Scientist: How does an antibody grip a surface crowded with arginines, yet broken up by an aspartate or two and exposed hydrophobic side chains? That is the problem at this largely helical site on the addiction module toxin RelE from Sphingomonas.

The target sequence is: MSRIDWTVPALEDLRAIDRWLHKNATPDVAVSIITRIRARARFLEDFPHGGRPHRDGLRILRVIGTSYLIRYRIVADAVQVLRVHHEREDWFVEP

The starting Fv is: VH: QVQLQQSGAELVKPGASVKLSCKASGYDLEFDIMYWVKQRPGQGLEWIGEIIPGNGVTNFNEKFKSKATLTVDKSSSTAYMQLSSLTSEDSAVYYCTRVGAGLYWGQGTLVTVSA VL: DIQMTQSPASLSVSVGETVTITCRASENIHDELAWYQQKQGKSPQLLVYAAKYLADGVPSRFSGSGSGTQYSLKINSLQSEDFGSYYCQHFYDYPFTFGGGTKLEIK

Modelled complex:
């Protein structure tokens, strides 16, 4: 079982997603999406290879039931969640 | 250590309802998503649906949408599934599990519908 | 709904043999597939996640492979404790359907 480390950029991504969903959808949708993102990240505690390989040793995990992706890497005893972004936002952002 | 403890076996009559429970321990249910699975003898496994404890929002396999009702009591970390209008087709073992690959499964609850 | 077609439905084999079980999805599931083993009277237990990664504690004689719509579980050098039922399940899109199962009997 791996520890989940959220980077500051990843936590800021969650807050931005939450604000966007409250403004452009409903509170129920916002709660649902954020919960799925957090639960999906916790899935990596037991299944660190659950995401597909990406360049530079990174991995990408699809958040089931949403259009969001988690970008992460596996380091020693931890999974580092680097970014969370919408699948149509395929920008590379340095952590 | 995560554990999912399900309620005991049920013997019920056709037309009745039954409410099954799944208590989570070693894990905060509020920050996870639970789903339920049906297994009839000789018919394999069927995904019933899931619930998000934070707001009670559910997503169902259409086959079970009118049969099953999912709820959560966050204070007791317990998820519930109520099955209504029971028929012999509802006789099965029912499992609760975490969303995703299902590393943590409850031990199952046998429901027997008998006249 | 994405349908999972699992084969064979049953298989009778001897200890030491190599077994392959397959699942075909009705559409691309992008490796979002798990394999389970279920012993009689027990809950299913995860063997493989993300099509090819072994869950913790699973013996290395088990392996998963495949991509797209075609996936396989292989058991090398079958042991007596490996008999039981095996299921695949996809997690790509709702509902998360299972394959029909494979009953593995030791000859």
């Amino acid at each position: 079982m791996s520890r989940i480390d959220w980077t500051v950029p990843a936590l800021e991504d969650l807050r931005a997603i939450d604000r966007w969903l409250h403004k452009n959808a409903t509170p129920d949708v916002a709660v649902s999406i954020i919960t799925r993102i957090r639960a999906r990240a916790r899935f990596l505690e037991d299944f660190p290879h659950g995401g597909r390989p990406h360049r530079d040793g990174l991995r990408i995990l699809r958040v089931i039931g949403t259009s969001y992706l988690i970008r992460y890497r596996i380091v020693a005893d931890a999974v580092q969640v680097l970014r969370v972004h919408h699948e149509r936002e395929d920008w590379f952002v340095e952590p | 250590q995560v554990q999912l403890q399900q309620s005991g076996a049920e013997l019920v009559k056709p037309g009745a309802s039954v409410k099954l429970s799944c208590k989570a321990s070693g894990y905060d249910l509020e920050f996870d998503i639970m789903y339920w699975v049906k297994q009839r003898p000789g018919q394999g496994l069927e995904w019933i649906g899931e619930i998000i404890p934070g707001n009670g929002v559910t997503n169902f396999n259409e086959k079970f949408k009118s049969k099953a009702t999912l709820t959560v009591d966050k204070s007791s970390s317990t998820a519930y599934m109520q099955l209504s209008s029971l028929t012999s087709e509802d006789s099965a073992v029912y499992y609760c599990t975490r969303v995703g690959a299902g590393l943590y499964w409850g031990q199952g609850t046998l429901v027997t519908v008998s006249a | 709904d994405i349908q999972m077609t699992q084969s064979p439905a049953s298989l009778s084999v001897s200890v030491g043999e190599t077994v392959t079980i397959t699942c075909r999805a009705s559409e691309n599931i992008h490796d979002e597939l798990a394999w389970y083993q279920q012993k009689q009277g027990k809950s299913p237990q995860l063997l493989v996640y993300a099509a090819k990664y072994l869950a913790d504690g699973v013996p290395s004689r088990f392996s998963g492979s495949g991509s797209g719509t075609q996936y396989s579980l292989k058991i090398n050098s079958l042991q007596s404790e490996d008999f039981g039922s095996y299921y695949c399940q996809h997690f790509y899109d709702y509902p998360f359907t299972f394959g029909g199962g494979t009953k593995l009997e030791i000859k």

Colleague: Every structure and outcome here is an in silico prediction, with binding judged from a model's interface score and never measured. Numbering runs sequentially along each chain. Antibody residues carry HC or LC for the heavy or light chain, and unlabelled residues belong to the target.

At the start, HC CDR-H2 lies along the helix around S32, and HC E50 pairs with R36. LC E32 pairs with R40 and R62, while HC CDR-H3 and LC Y49 gather around F47. Each design is compared with the best so far, the template.

Scientist: What does HC F31→L do in CDR-H1?

Colleague: Computed binding stays about level, so the template stands. The phenylalanine only grazes A39 and R42, and the leucine hydrogen-bonds to R42 through its backbone, which needs no particular side chain. Nearby, D46 trades its salt bridge with HC R98 for a hydrogen bond to the HC G102 backbone.

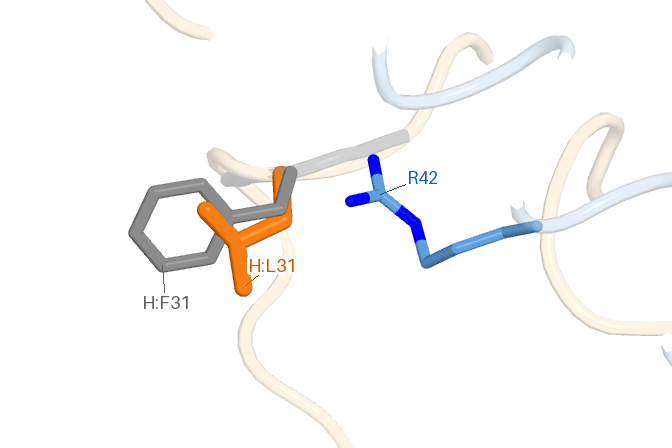
HC F31→L beside target R42, with the old side chain gray, the new one orange and target residues blue. In every panel, a dashed line is a polar contact in that particular model; the description keeps to bonds found in a majority of the models.

Scientist: And LC Y49→F + A50→P, where the framework meets CDR-L2?

Colleague: The modelled interaction gets weaker, and the pair is dropped. LC Y49 lies against F47, H49 and G50 and hydrogen-bonds to the H49 backbone. Phenylalanine cannot make that bond and contacts F43 and F47, while the proline touches H49 where alanine touched G50. The links from LC E32 to R62 and LC Y53 to R59 also go. This design alone cannot divide the blame.

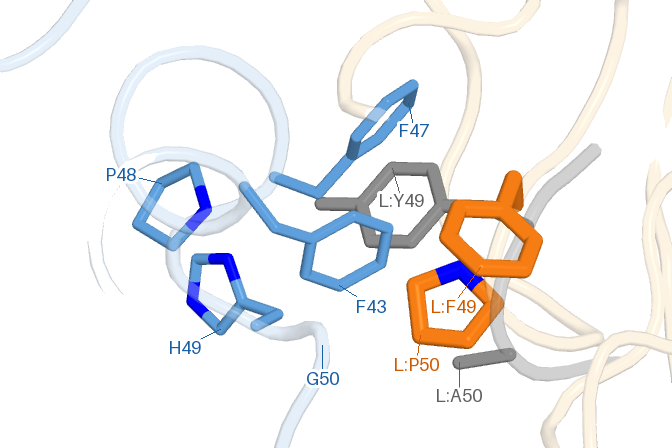
LC Y49→F + A50→P with target F43, F47, H49 and G50.

Scientist: What about LC D93→E in CDR-L3?

Colleague: There is no real change by the score, and the aspartate stays. Either acid merely brushes R62, so the extra methylene brings no salt bridge there.

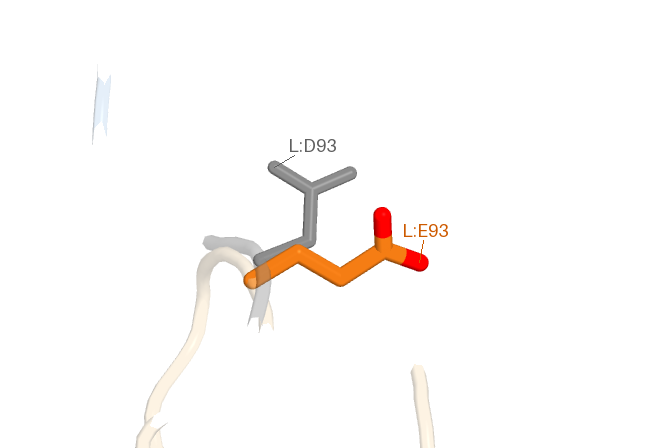
LC D93→E, with no target residue near enough to be drawn.

Scientist: How does HC I33→Y in CDR-H1 fare?

Colleague: Predicted binding is weaker, so isoleucine remains. It rests against both R36 and A39, whereas tyrosine keeps only A39. HC I52 also loses T35, and HC N55 loses V31. The ring is probably too bulky to let this face sit snugly on the helix.

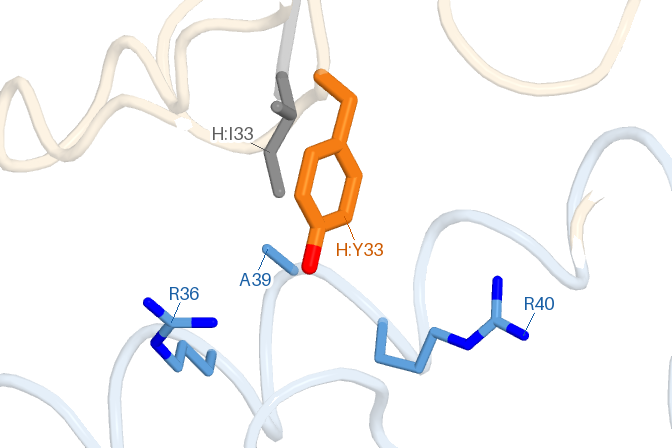
HC I33→Y with target R36, A39 and R40, the old binder overlaid on the new pose.

Scientist: What happens with HC F31→Y?

Colleague: Computed binding is essentially unchanged, and so is the template. Tyrosine leans on R38 and makes the same backbone bond to R42 as leucine. With three side chains performing alike, this position seems tolerant.

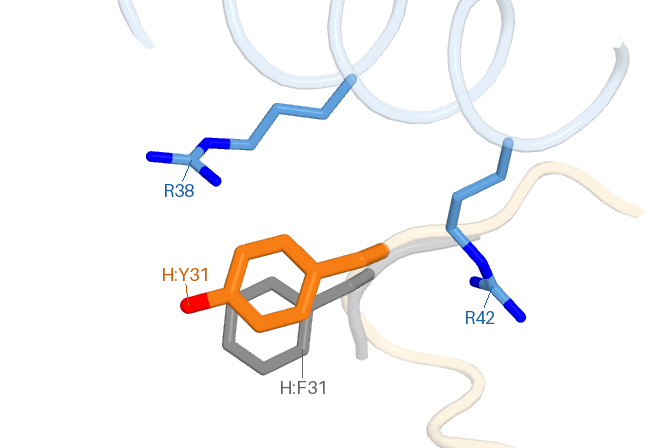
HC F31→Y with target R38 and R42.

Scientist: And LC Y49→F on its own?

Colleague: The modelled interaction gets much weaker, and tyrosine is retained. Without the hydroxyl, the ring keeps F47 but loses the backbone bond and its contact with H49 and G50. HC R98 also parts from D46. Both designs lacking this hydroxyl suffer, suggesting that it anchors the light chain to the target loop. Why the version with proline suffers less is unclear.

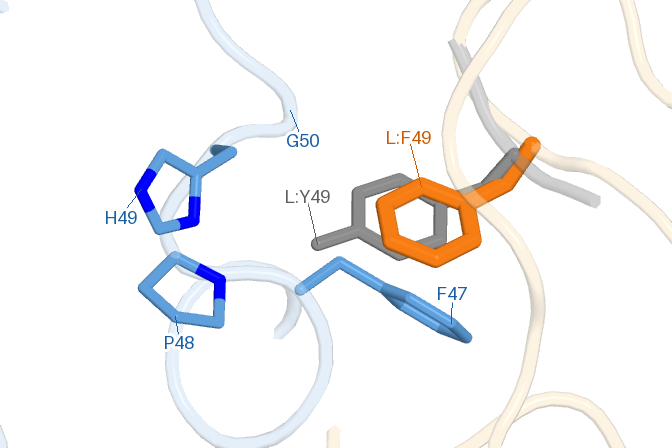
LC Y49→F with target F47, P48, H49 and G50.

Scientist: What does LC Y92→G do in CDR-L3?

Colleague: Predicted binding holds roughly steady, and the mutation is not adopted. The ring's contact with R62 disappears, but the backbone hydrogen bond to R62 survives. The main chain may be what counts here.

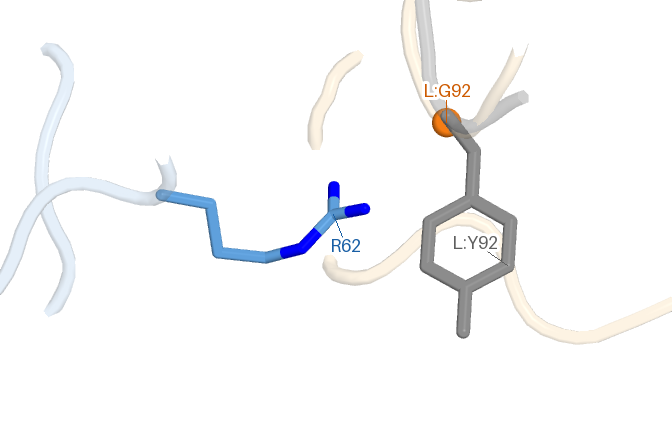
LC Y92→G beside target R62.

Scientist: How about HC Y104→V, at the end of CDR-H3?

Colleague: It is about equal by the score, leaving the template as it is. Tyrosine skims M1 and D46, and valine makes no lasting contact. The loop's other contacts shift: HC R98 and HC L103 release D46, while the HC G100 and HC G102 backbones bond to F43 and D46. Those changes may cancel out.

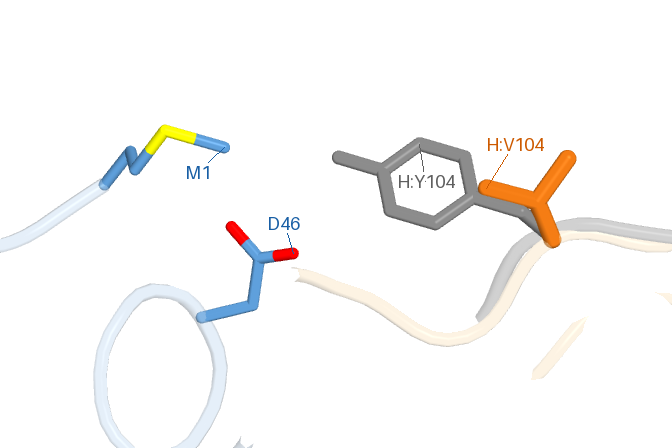
HC Y104→V with target M1 and D46.

Scientist: And LC Y53→G in CDR-L2?

Colleague: Computed binding goes down, so this tyrosine stays. It lies against H49 and hydrogen-bonds to R59, and glycine does neither. LC Y49 loses its packing with H49 as well, so the two tyrosines plausibly support each other on this loop.

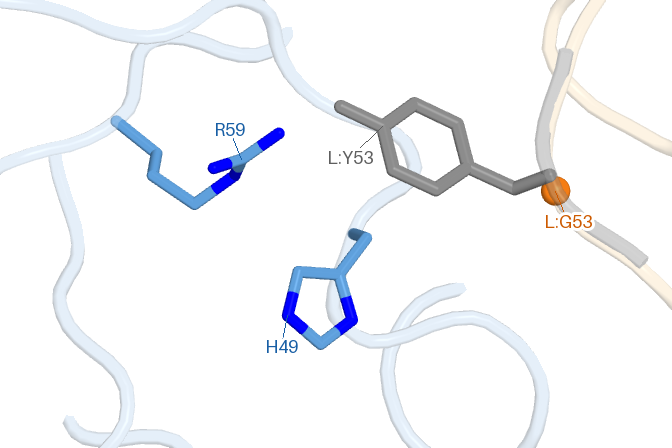
LC Y53→G with target H49 and R59.

Scientist: What comes of HC G54→A in CDR-H2?

Colleague: Predicted binding is stronger, and this becomes the template. Glycine just reaches V31, and alanine lightly touches T35 too. The methyl may fill a small gap or steady the loop, though such faint contacts explain little. The gain comes despite losing the salt bridge between HC R98 and D46, which therefore looks dispensable.

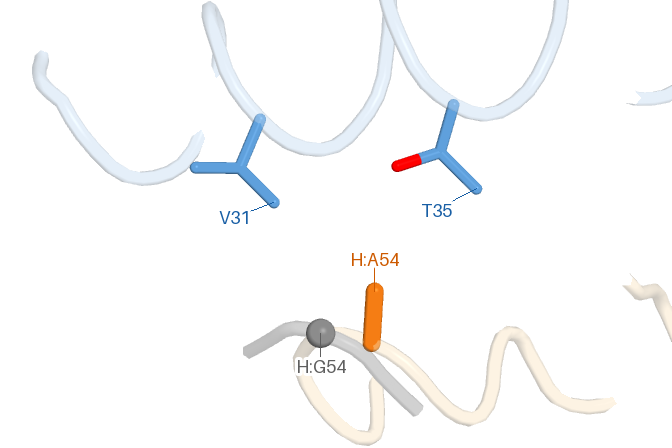
HC G54→A with target V31 and T35.

Scientist: With that in place, what about HC G100→S + G102→I in CDR-H3?

Colleague: The modelled interaction gets stronger, and both are carried forward. Neither glycine has a steady contact. Now serine nestles against A39 and R42, and isoleucine covers F47, which HC A101 gives up. CDR-H1 loses contacts with R38 and R42. Filling space against the helix and the exposed ring probably helps, but neither mutation can be credited alone.

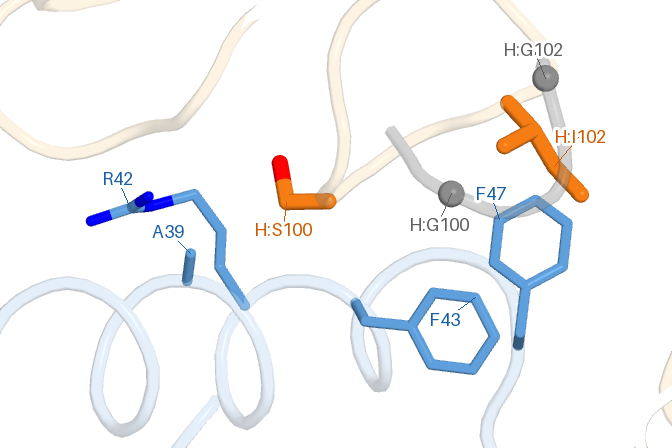
HC G100→S + G102→I with target A39, R42, F43 and F47, the old binder overlaid on the new pose.

Scientist: What if that serine changes again, HC S100→D?

Colleague: The design is inferior by the score, so serine is kept. Aspartate forms a salt bridge with R40 but abandons the packing against A39 and R42. Stripping water from a carboxylate is costly, and the bridge may not repay that cost and the lost fit.

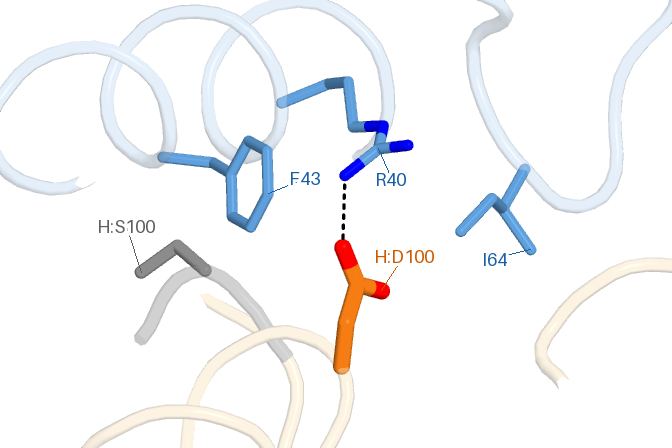
HC S100→D with target R40, F43 and I64, the old binder overlaid on the new pose.

Scientist: And HC L103→H, further along the loop?

Colleague: Computed binding goes up, and histidine joins the template. Like leucine, it contacts D46 and F47, and HC I102 now reaches F43 as well. A flat, polar ring may suit a spot between an acid and an aromatic residue, or it may simply seat its neighbour better.

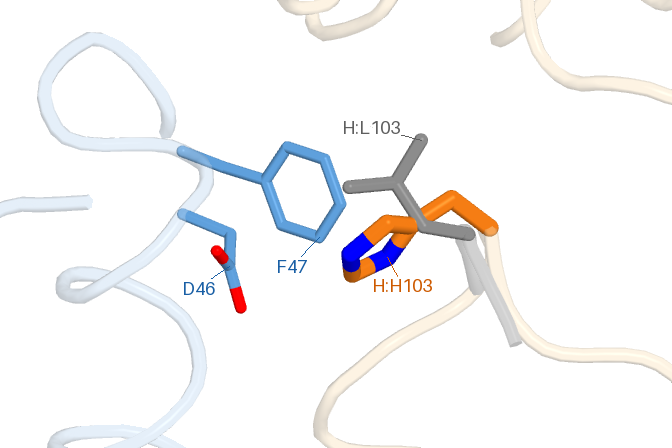
HC L103→H with target D46 and F47.

Scientist: How does LC Y92→G behave on this template?

Colleague: Once again predicted binding hardly moves, and the tyrosine is left in place. The backbone bond to R62 persists without the ring, while LC A50 picks up G50 and LC Y94 picks up G65. The ring looks optional in both settings.

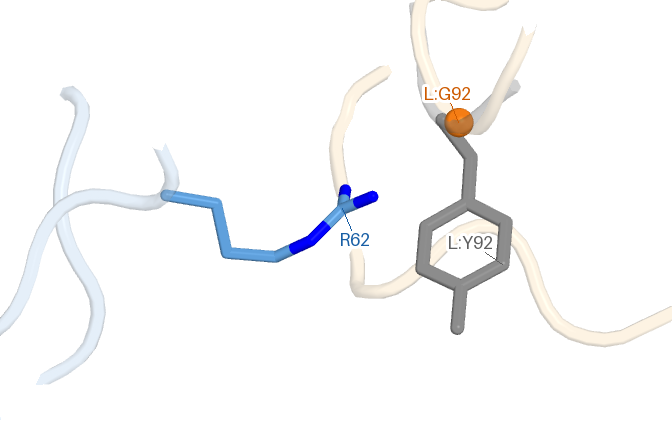
LC Y92→G next to target R62.

Scientist: What does HC V99→D do in CDR-H3?

Colleague: The modelled interaction is much the same, so valine remains. It has only a glancing contact with F43. Aspartate also comes near A39 and R40 but forms no salt bridge, and LC E32 loses its own bridge to R40. The added charge seems to buy nothing overall.

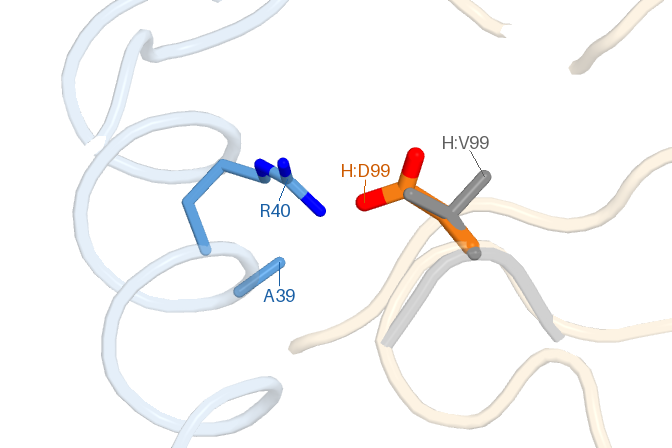
HC V99→D with target A39 and R40.

Scientist: What about HC A54→Q + N55→H in CDR-H2?

Colleague: Predicted binding is weaker, and neither mutation is kept. Glutamine makes firmer contact with V31 than alanine does and hydrogen-bonds to T35. Histidine retains V31 but loses the asparagine's hydrogen bonds to S32 and the D28 backbone. Those bonds may be worth more than the new one, although crowding by the glutamine could also contribute.

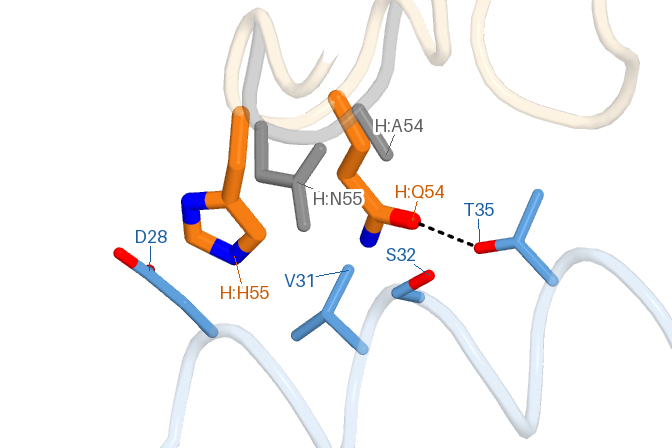
HC A54→Q + N55→H with target D28, V31, S32 and T35.

Scientist: And HC V57→D in the same loop?

Colleague: Computed binding shows no clear shift, and the template is unchanged. A slight touch on S32 becomes a hydrogen bond, and HC D32 gains a salt bridge with R42, while HC S100 loses A39. Exposed polar contacts compete with water, which may limit their value.

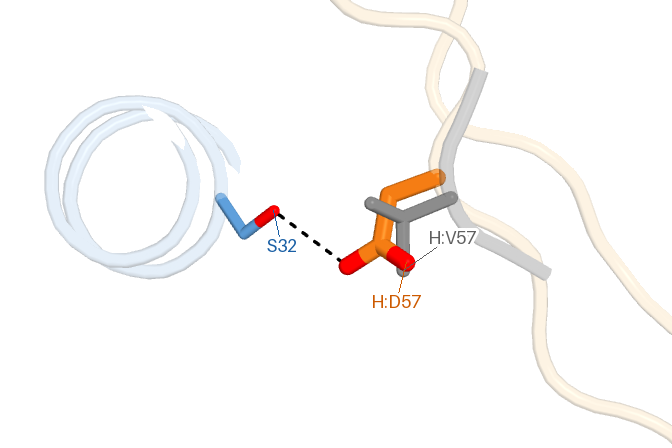
HC V57→D beside target S32.

Scientist: Which design is best overall?

Colleague: The one carrying HC G54→A + G100→S + G102→I + L103→H. Its predicted binding is far stronger than that of the starting Fv, and its interface is modelled with confidence.

Its sequence is: VH: QVQLQQSGAELVKPGASVKLSCKASGYDLEFDIMYWVKQRPGQGLEWIGEIIPANGVTNFNEKFKSKATLTVDKSSSTAYMQLSSLTSEDSAVYYCTRVSAIHYWGQGTLVTVSA VL: DIQMTQSPASLSVSVGETVTITCRASENIHDELAWYQQKQGKSPQLLVYAAKYLADGVPSRFSGSGSGTQYSLKINSLQSEDFGSYYCQHFYDYPFTFGGGTKLEIK

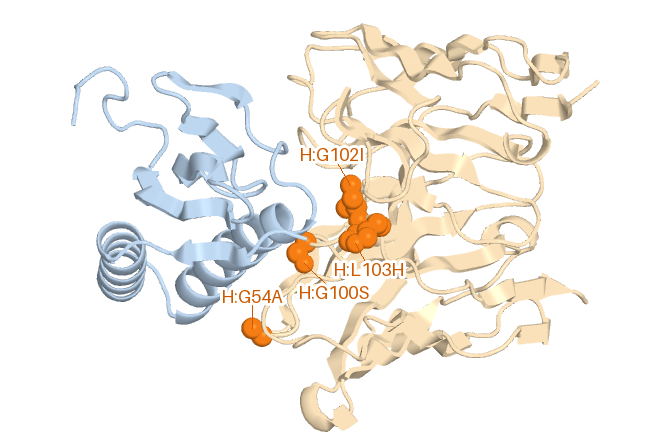
The final complex, with the target pale blue, the binder pale orange and side chains that differ from the start as orange spheres.

Scientist: So what does this target want from a binder?

Colleague: The predictions favor close coverage of the patch around F47. That means tyrosines at LC 49 and LC 53 against the H49 loop, above all the hydroxyl of LC Y49. From the other side, they favor isoleucine at HC 102 together with a small, neutral serine at HC 100, and histidine at HC 103 between D46 and F47.

Along the helix, they favor compact residues: isoleucine at HC 33, alanine at HC 54 and a hydrogen-bonding asparagine at HC 55. HC E50 with R36 and LC E32 with R40 and R62 supply the final salt bridges, though neither position is mutated here. HC 31 and LC 92 bond through their backbones and tolerate the side chains tried.

The predictions argue against trimming the two loop-binding tyrosines, putting a large ring at HC 33 or enlarging HC 54 and HC 55 together. They also give no reason to add acids merely because the site is rich in arginine: the new aspartates leave computed binding level or lower, even when one forms a salt bridge.